Designing a minibinder against a Syntrophomonas wolfei nucleotidyltransferase domain

This site asks a binder to cover exposed aromatic rings while accommodating the acidic and basic side chains around them. Burying a ring is generally favorable, but burying a charge without a partner is costly. The target is the polymerase beta nucleotidyltransferase domain-containing protein of Syntrophomonas wolfei. Nothing here comes from a binding experiment: every structure and outcome is computed.

Target sequence: MSTGLSEDILIQAVRLLPEEVYPDIYNYLNTLAEQLELQMPTIEDIKTQFRPVLEKYNISKAYLFGSYARGDHTIKSDIDIQILPLEGQAYLSFDEEFKLTKELNNISKIKVSVVQDDLKERVQKRVMEERVLIYER

Starting binder sequence: SEEEKFKRILKEFKRDAKNFVKYVEENGEDPEDGIEFIKKQVKKYIDRYKLPEDQQVKLKKAGLKAIDELIEIMLQ

The predicted pose of the binder on its target:
Amino acid sequence: MSTGLSEDILIQAVRLLPEEVYPDIYNYLNTLAEQLELQMPTIEDIKTQFRPVLEKYNISKAYLFGSYARGDHTIKSDIDIQILPLEGQAYLSFDEEFKLTKELNNISKIKVSVVQDDLKERVQKRVMEERVLIYER
Amino acid sequence: SEEEKFKRILKEFKRDAKNFVKYVEENGEDPEDGIEFIKKQVKKYIDRYKLPEDQQVKLKKAGLKAIDELIEIMLQ
């Protein structure tokens, strides 16, 4: 990459474009990712990378779910994590969940989404079917 | 009872939201990130507890109070 071109400059350029061309931009990025054979993190990569952060918090288990668990993720996909509290303990507080999420996002190039429980019945059923254990205390 | 359950849920949300606003201010976190986080927590609580519409309104009001406080921090 040239020294005159950075992530911030690319973002600025995209903001100047009309939104109707955004699908074309996405398609070019997706095609480039395929041509470069871009290596997205595997489940084992996620386990190894996230363990040092997860173990700092009072959680018993963490599960990967969503497209990374299914294997159909794309360049726009988040890494979706469900965490469970220690048995008999309360869920993480807002500041604990916020800090954990921020720390995971600081070490990951891919956006990380954290939930403590399933919020909708339909989503919960899908999470239970596809989730993969990535951390256990 | 369902009313007592919701009172506990709302009390928990308010406590955590208040403590979170304080955490954002004391630790120099970006208030805009805090606003987004509170919005997500409102949605999570509604879905987690299957709240009916009247309870959703009360929860959203509590979330807006925390968001207003974060906006005040942002405007400093």
């Amino acid at each position: 990459m040239s020294t005159g071109l950075s992530e911030d400059i690319l973002i600025q350029a995209v903001r100047l474009l009309p939104e109707e061309v955004y699908p074309d931009i996405y398609n070019y990025l997706n095609t480039l990712a395929e041509q470069l054979e871009l290596q997205m993190p595997t489940i084992e990569d996620i386990k190894t990378q996230f363990r040092p952060v997860l173990e700092k918090y009072n959680i018993s288990k963490a599960y990967l779910f969503g497209s990374y668990a299914r294997g159909d993720h794309t360049i726009k996909s988040d890494i979706d994590i469900q965490i469970l509290p220690l048995e008999g303990q309360a869920y993480l507080s807002f500041d604990e969940e916020f800090k954990l999420t921020k720390e995971l996002n600081n070490i990951s190039k891919i956006k990380v989404s954290v939930v403590q429980d399933d919020l909708k019945e339909r989503v919960q059923k899908r999470v239970m079917e596809e989730r993969v254990l990535i951390y256990e205390r | 009872s369902e009313e007592e359950k919701f009172k506990r849920i709302l009390k928990e949300f308010k406590r955590d939201a208040k403590n979170f606003v304080k955490y954002v201010e004391e630790n120099g976190e970006d208030p805009e990130d805090g606003i987004e986080f509170i919005k997500k927590q409102v949605k999570k609580y509604i879905d987690r507890y299957k709240l009916p519409e009247d309870q959703q309104v009360k929860l959203k009001k509590a979330g807006l109070k925390a968001i207003d406080e974060l906006i005040e921090i942002m405007l400093q």

The 76-residue binder uses two helices and their connecting loop to face a target helix bearing Phe94, Asp95, Glu97, Phe98 and Lys102. Nearby lie the target's Tyr91, a strand containing Val114, and a loop containing Asp118 to Lys120. Every residue numbered above 76 belongs to the target. Each design edits the running best, initially the starting binder.

Design 1. Asp16→Gln changes a first-helix residue lying against the target's Ser93 and Phe94. Lys44→Arg changes a second-helix residue that pairs with Glu97 and hydrogen-bonds to the Val114 backbone. The computed result is tighter binding, and this becomes the running best. Gln16 adds a hydrogen bond to the Phe94 backbone, while Arg44 trades the Val114 bond for a salt bridge to Asp118, keeping Glu97. Either could help, as could removing an acid near the target's Asp95.

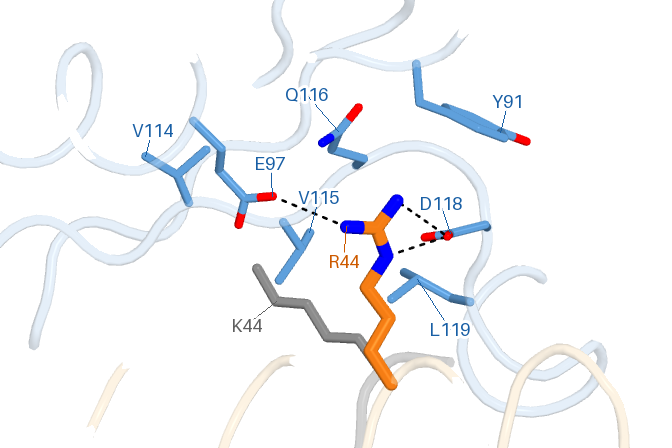
Lys44→Arg near Glu97, Val114 and Asp118, with the old side chain gray, the new one orange and target residues blue. Throughout, dashed lines are the polar contacts of just the one model drawn; only those that persist from model to model count as bonds in the text.

Design 2. Gln16→Arg replaces the new partner of the Phe94 backbone, and Gln41→Tyr replaces a second-helix residue touching Phe94. Predicted binding falls far below the running best. No reliable placement emerges, so crowding of Phe94 by larger side chains is only a guess.

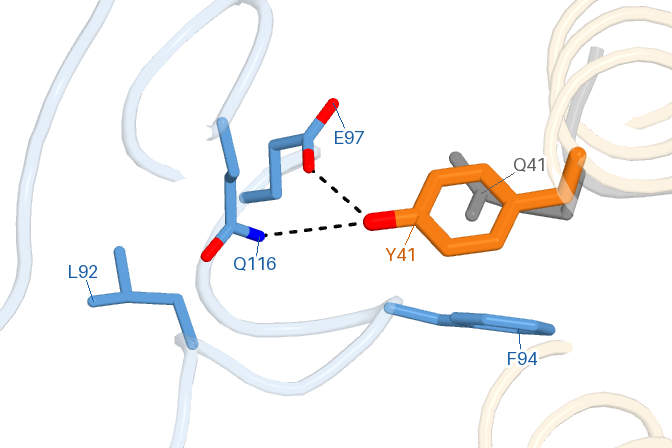
Gln41→Tyr with the target's Leu92, Phe94 and Glu97.

Design 3. Gln16→Asn shortens the amide bonded to the Phe94 backbone, and Phe20→Gln removes a first-helix ring resting on Phe94 and Phe98. The modeled complex is strongly destabilized. Asn16 loses the hydrogen bond, and Gln20 touches Asp95 and Phe98 but leaves Phe94. A new bond from the binder's Asn19 to Asp95 apparently cannot compensate.

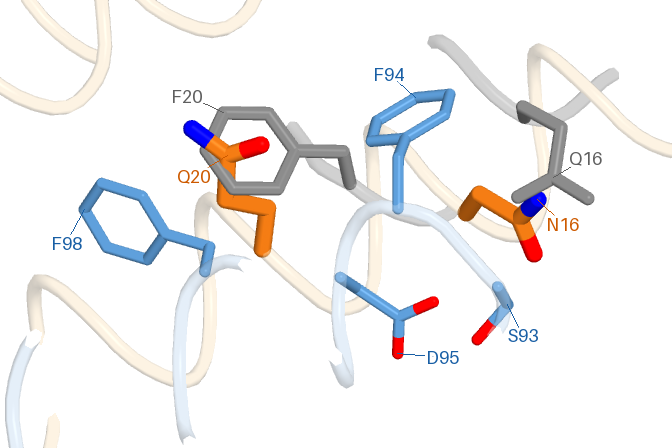
Phe20→Gln and Gln16→Asn beside the target's Ser93, Phe94, Asp95 and Phe98.

Design 4. Ala17→Tyr in the first helix and Gly34→Lys in the second enlarge residues that only graze Phe94 and Phe98, respectively. Predicted affinity worsens greatly. The binder finds no convincing position, perhaps because these small residues leave room that the target's rings need.

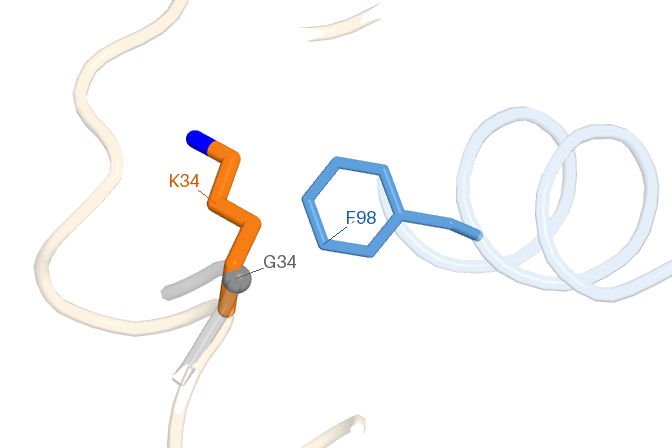
Gly34→Lys next to the target's Phe98.

Design 5. Ala17→Met and Gln41→Ile put larger or greasier groups at positions that respectively skim and lie against Phe94. In the model, the pair impairs binding. Both new residues pack against Phe94, so the contacts do not explain the loss, but added hydrophobic contact is evidently no guarantee of a gain.

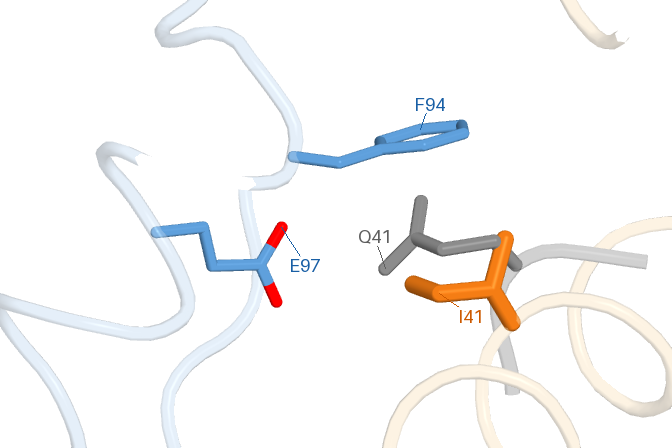
Gln41→Ile with the target's Phe94 and Glu97.

Design 6. Glu29→Asn neutralizes a loop residue that touches Phe98 and pairs with Lys102, while Arg44→His replaces the partner of Glu97 and Asp118. The binder's predicted grip loosens. Asn29 keeps only Phe98, and His44 hydrogen-bonds to Asp118 and touches Leu119. The salt bridges at both positions vanish, as does one from the binder's Arg48 to Asp118, though which loss matters, if any, is unclear.

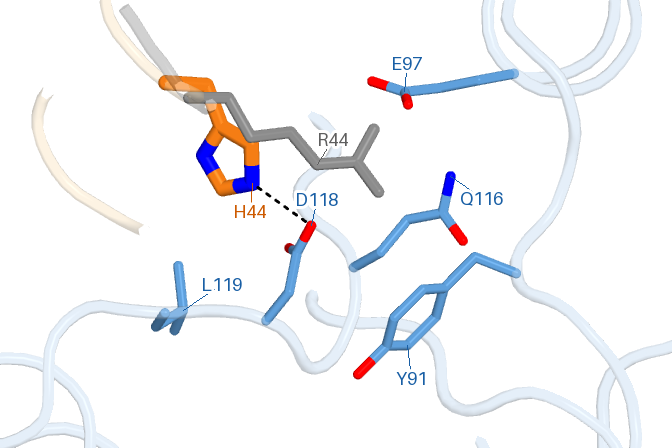
Arg44→His among the target's Glu97, Asp118 and Leu119.

Design 7. Arg44→Ala strips away the side chain bridging Glu97 and Asp118, and Asp47→Asn neutralizes a second-helix residue resting on Lys120. The calculation gives tighter binding, and both edits are carried forward. Ala44 touches Asp118, Asn47 bonds to its backbone, and the binder's Gln41 regains a hydrogen bond to Glu97. A small residue and a neutral amide may let the helix settle against this acidic loop. The salt bridges from position 44 appear dispensable.

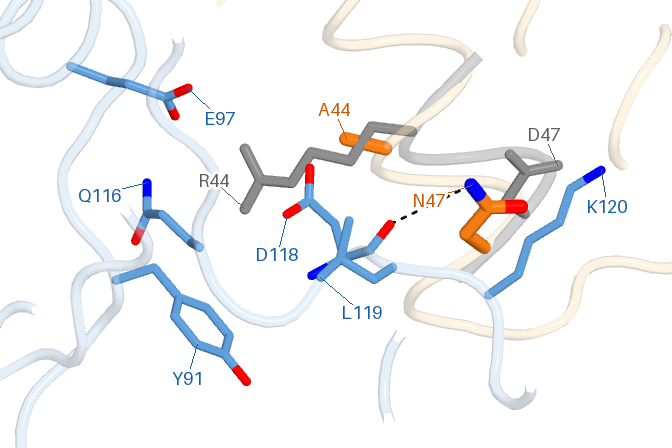
Arg44→Ala and Asp47→Asn with the target's Glu97, Asp118 and Lys120.

Design 8. Lys40→Leu removes a second-helix residue that now pairs with Glu97 and bonds to the Val114 backbone. Arg48→Leu, farther along, removes one touching Tyr91 and Asp118 and pairing with Asp117. Modeled binding drops steeply against the running best. No dependable arrangement is found, plausibly because leucine offers these acids neither charge nor hydrogen bonds.

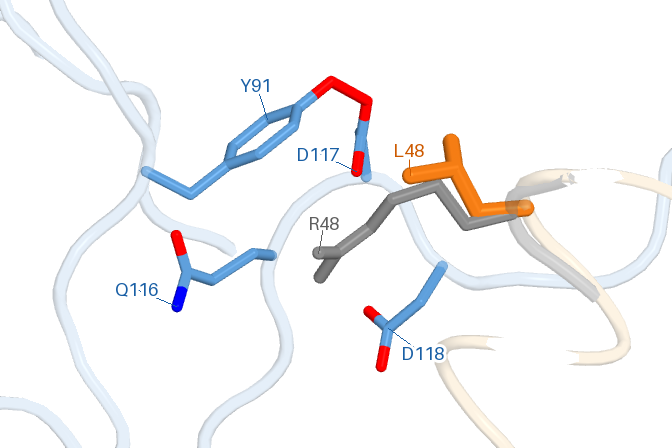
Arg48→Leu, overlaid on the earlier design's pose, near the target's Tyr91, Asp117 and Asp118.

Design 9. Phe37→Leu replaces a second-helix ring touching Phe94, Glu97 and Phe98, and Ala44→Lys restores a long cation where alanine meets Asp118. The predicted complex is much less stable. Leu37 loses Glu97, and although Lys44 pairs with that acid, the binder's Asn47 loses its backbone bond. Leucine may fill the space less well than a flat ring, or lysine may disturb the fit at the target loop.

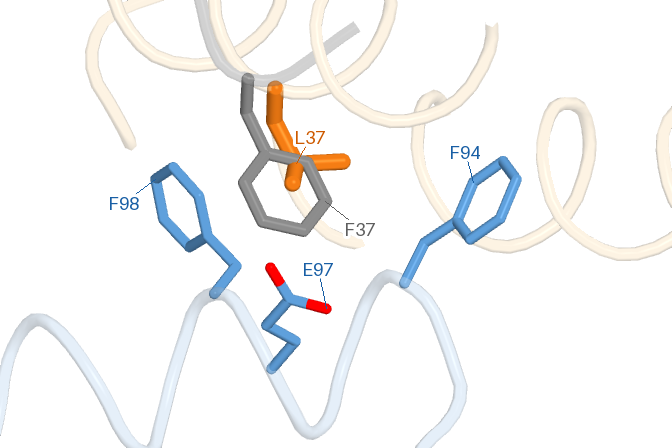
Phe37→Leu against the target's Phe94, Glu97 and Phe98.

Design 10. Gln41→Tyr replaces the amide touching Phe94 and bonded to Glu97, while Ala44→Glu adds an acid at the Asp118 contact. Expected affinity is far worse. Tyr41 stays on Phe94 but bonds to the Leu92 backbone instead, and Glu44 sits close to Glu97. That acid thus loses a partner and gains a like charge, a likely source of the penalty.

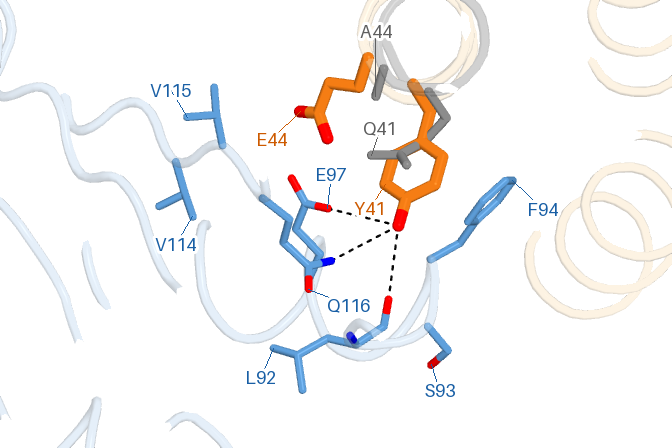
Gln41→Tyr and Ala44→Glu with the target's Leu92, Phe94 and Glu97.

Design 11. Phe20→Met swaps the ring spanning Phe94 and Phe98 for a flexible chain, and Asp33→Ser shortens a second-helix residue lying on Phe98. The pair appears in the model to impair binding severely. Met20 still reaches both rings, plus Asp95, and Ser33 leaves Phe98 to hydrogen-bond with Lys102. The contacts hardly explain so large a loss, though methionine may be a poor substitute for aromatic packing.

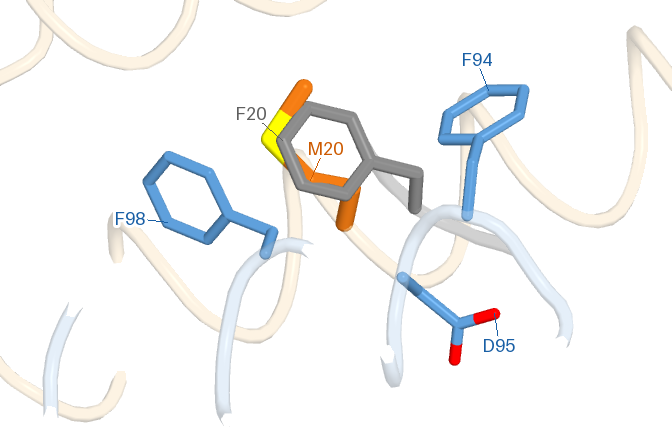
Phe20→Met beside the target's Phe94, Asp95 and Phe98.

Design 12. Tyr23→Met changes a first-helix residue covering Asp95 and Phe98, and Glu29→Lys reverses the charge that pairs with Lys102. The predicted grip stays about as it was, and neither edit is kept. Met23 retains both contacts and adds Lys99, while Lys29 has no stable partner and the binder's Asn47 loses its backbone bond. The binder's Asp33 takes over Lys102, which may cushion the reversal.

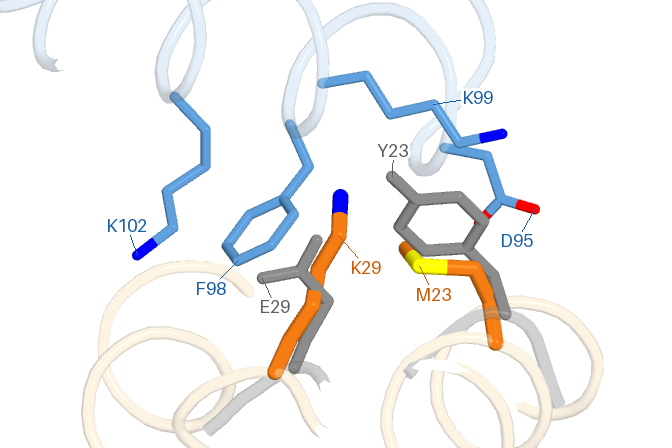
Tyr23→Met and Glu29→Lys with the target's Asp95, Phe98, Lys99 and Lys102.

Design 13. Glu29→Ser trims the loop residue meeting Phe98 and Lys102, and Gln41→Leu removes the amide that touches Phe94 and bonds to Glu97. Computed binding is much weaker. The model settles on no trustworthy complex. Since Glu29 was replaceable in design 12, suspicion leans toward Leu41, without proof.

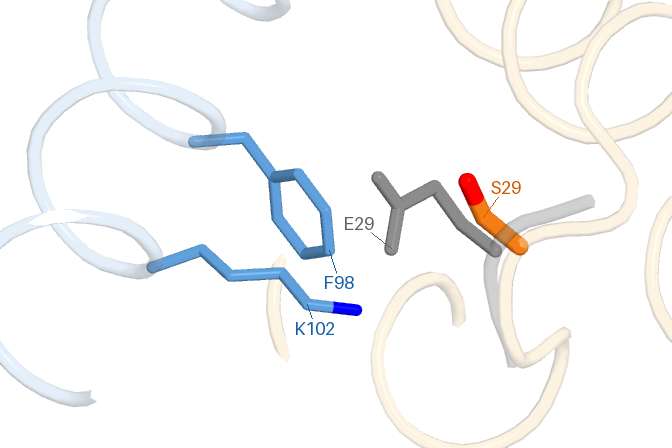
Glu29→Ser, superposed on the earlier design's pose, near the target's Phe98 and Lys102.

Design 14. Tyr23→Leu replaces the ring over Asp95 and Phe98, and Phe37→Trp enlarges the one against Phe94, Glu97 and Phe98. Predicted binding is roughly level with the running best, which stands. Leu23 keeps its contacts, and Trp37 trades packing on Phe94 for a hydrogen bond to its backbone. Contacts lost at binder positions 29, 33 and 44 may offset that bond.

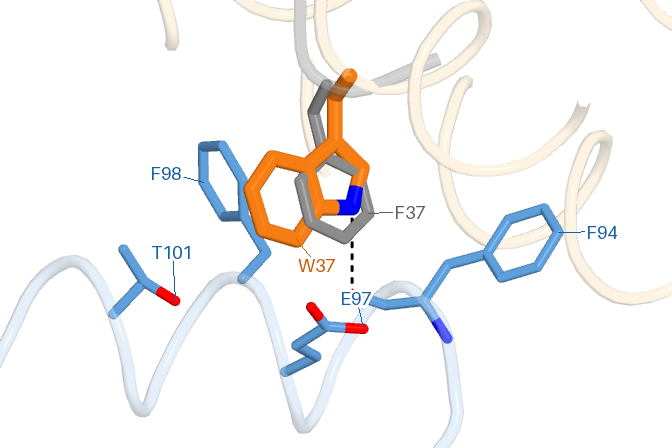
Phe37→Trp with the target's Phe94, Glu97, Phe98 and Thr101.

Design 15. Phe37→His puts a smaller, polar ring against Phe94, Glu97 and Phe98, and Tyr45→Phe removes the hydroxyl from a second-helix ring touching Phe94. The modeled complex is stabilized, making this the running best. His37 preserves the packing and adds a hydrogen bond to the Phe94 backbone, while Phe45 stays on Phe94. Histidine may supply tryptophan's bond without its bulk, although Phe45 could share the credit.

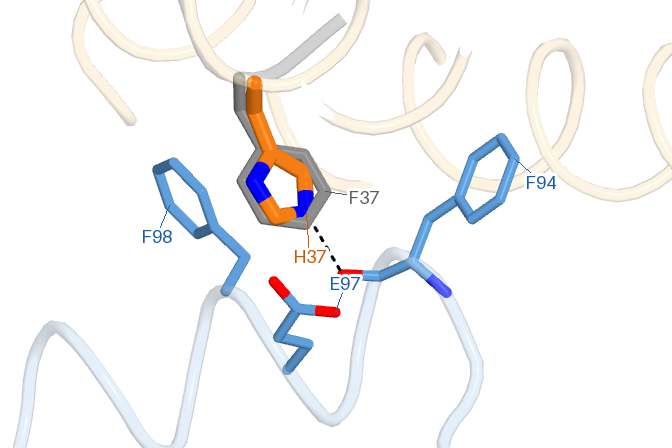
Phe37→His against the target's Phe94, Glu97 and Phe98.

Design 16. Phe20→Thr shrinks the ring covering Phe94, Asp95 and Phe98, and Glu29→Arg places a cation at a loop position now touching only Phe98. Predicted affinity worsens sharply. No credible binding mode remains. Lysine was tolerated at 29, so the missing ring is the likelier cause, in line with designs 3 and 11.

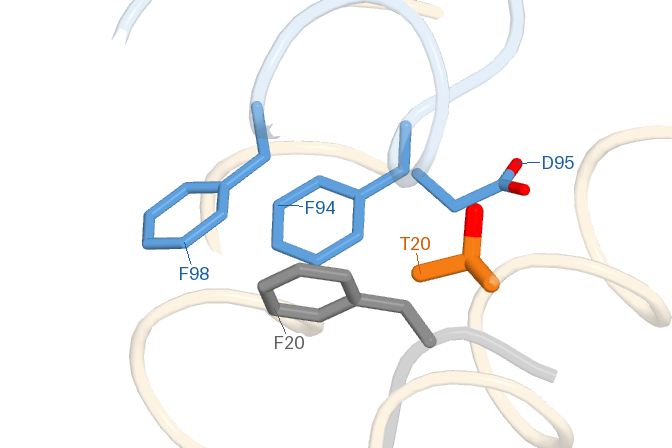
Phe20→Thr beside the target's Phe94, Asp95 and Phe98.

Design 17. Asn47→Arg replaces the residue bonded to the Asp118 backbone and touching Leu119 and Lys120. Arg48→Gln neutralizes the one resting on Tyr91 and now paired with Asp118. Binding appears greatly impaired in the model. Arg47 keeps the backbone bond and Gln48 keeps its packing, but the salt bridge and Ala44's contact with Asp118 disappear. The positive charge seems better placed at 48 than at 47, beside the target's Lys120.

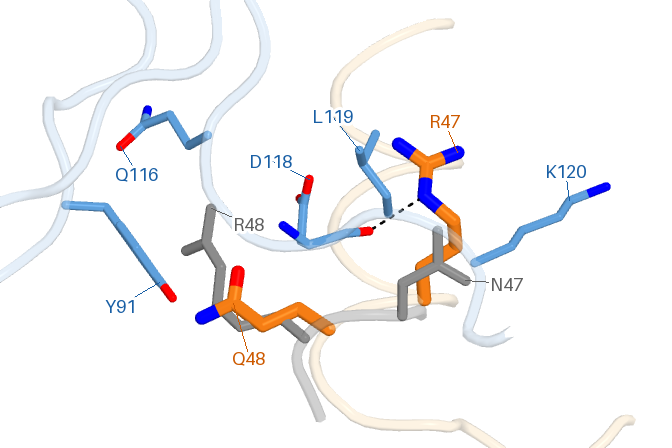
Asn47→Arg and Arg48→Gln with the target's Tyr91, Asp118, Leu119 and Lys120.

Design 18. Lys40→Met removes the amine serving Glu97 and the Val114 backbone, and Phe45→Leu removes a ring from Phe94. The binder's modeled grip loosens greatly. Met40 only brushes its former partners, and Leu45 makes no lasting target contact. Either the lost polar anchor or the reduced cover on Phe94 could be responsible.

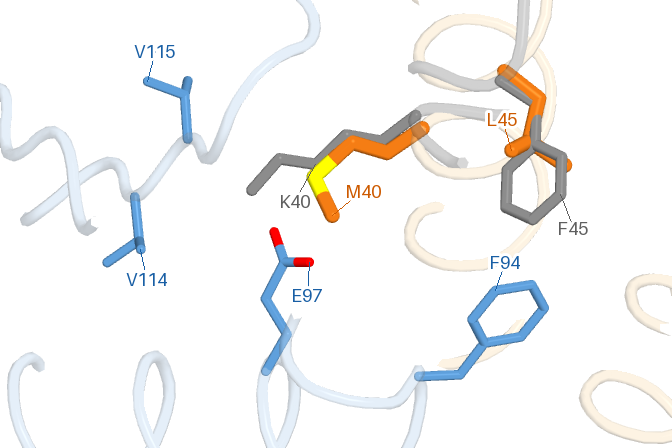
Lys40→Met and Phe45→Leu near the target's Phe94, Glu97 and Val114.

The overall best is design 15, which carries Asp16→Gln, Phe37→His, Lys44→Ala, Tyr45→Phe and Asp47→Asn. It is predicted to bind far better than the starting binder, and its interface is modeled with confidence.

Final binder sequence: SEEEKFKRILKEFKRQAKNFVKYVEENGEDPEDGIEHIKKQVKAFINRYKLPEDQQVKLKKAGLKAIDELIEIMLQ

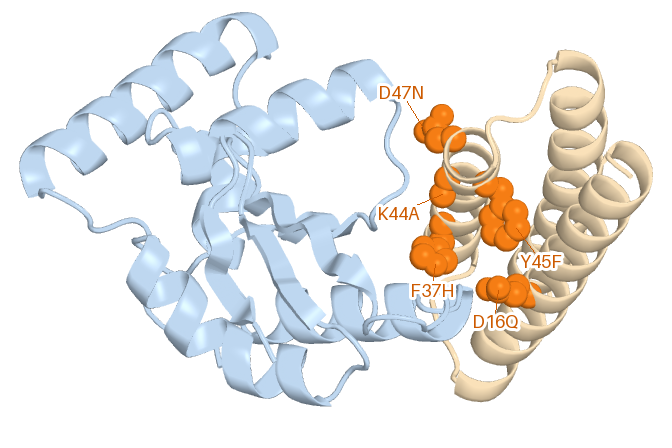
The whole final complex, with the target pale blue, the binder pale orange and side chains that differ from the start as orange spheres.

Because edits came in pairs, preferences at single positions remain inferences. The predictions favor enclosing the target's Phe94 with rings at binder positions 13, 20, 37 and 45, with those at 20 and 37 also covering Phe98. Phenylalanine suits 20 and 45, while His37 and Gln16 add hydrogen bonds to the Phe94 backbone.

Around that core, the predictions favor Lys40 and Gln41 for the target's Glu97, with Lys40 also reaching the Val114 backbone. The target's Asp118 loop is best met by a small residue at 44, a neutral amide at 47 and arginine at 48. Binder positions 23 and 29 seem more permissive, and Asp33 can pair with the target's Lys102. The changes to avoid, on these predictions, are losing the ring at 20, 37 or 45, adding bulk at 17 or 34, putting an acid at 44, and replacing the polar side chains at 40, 41 or 48 with hydrophobic ones.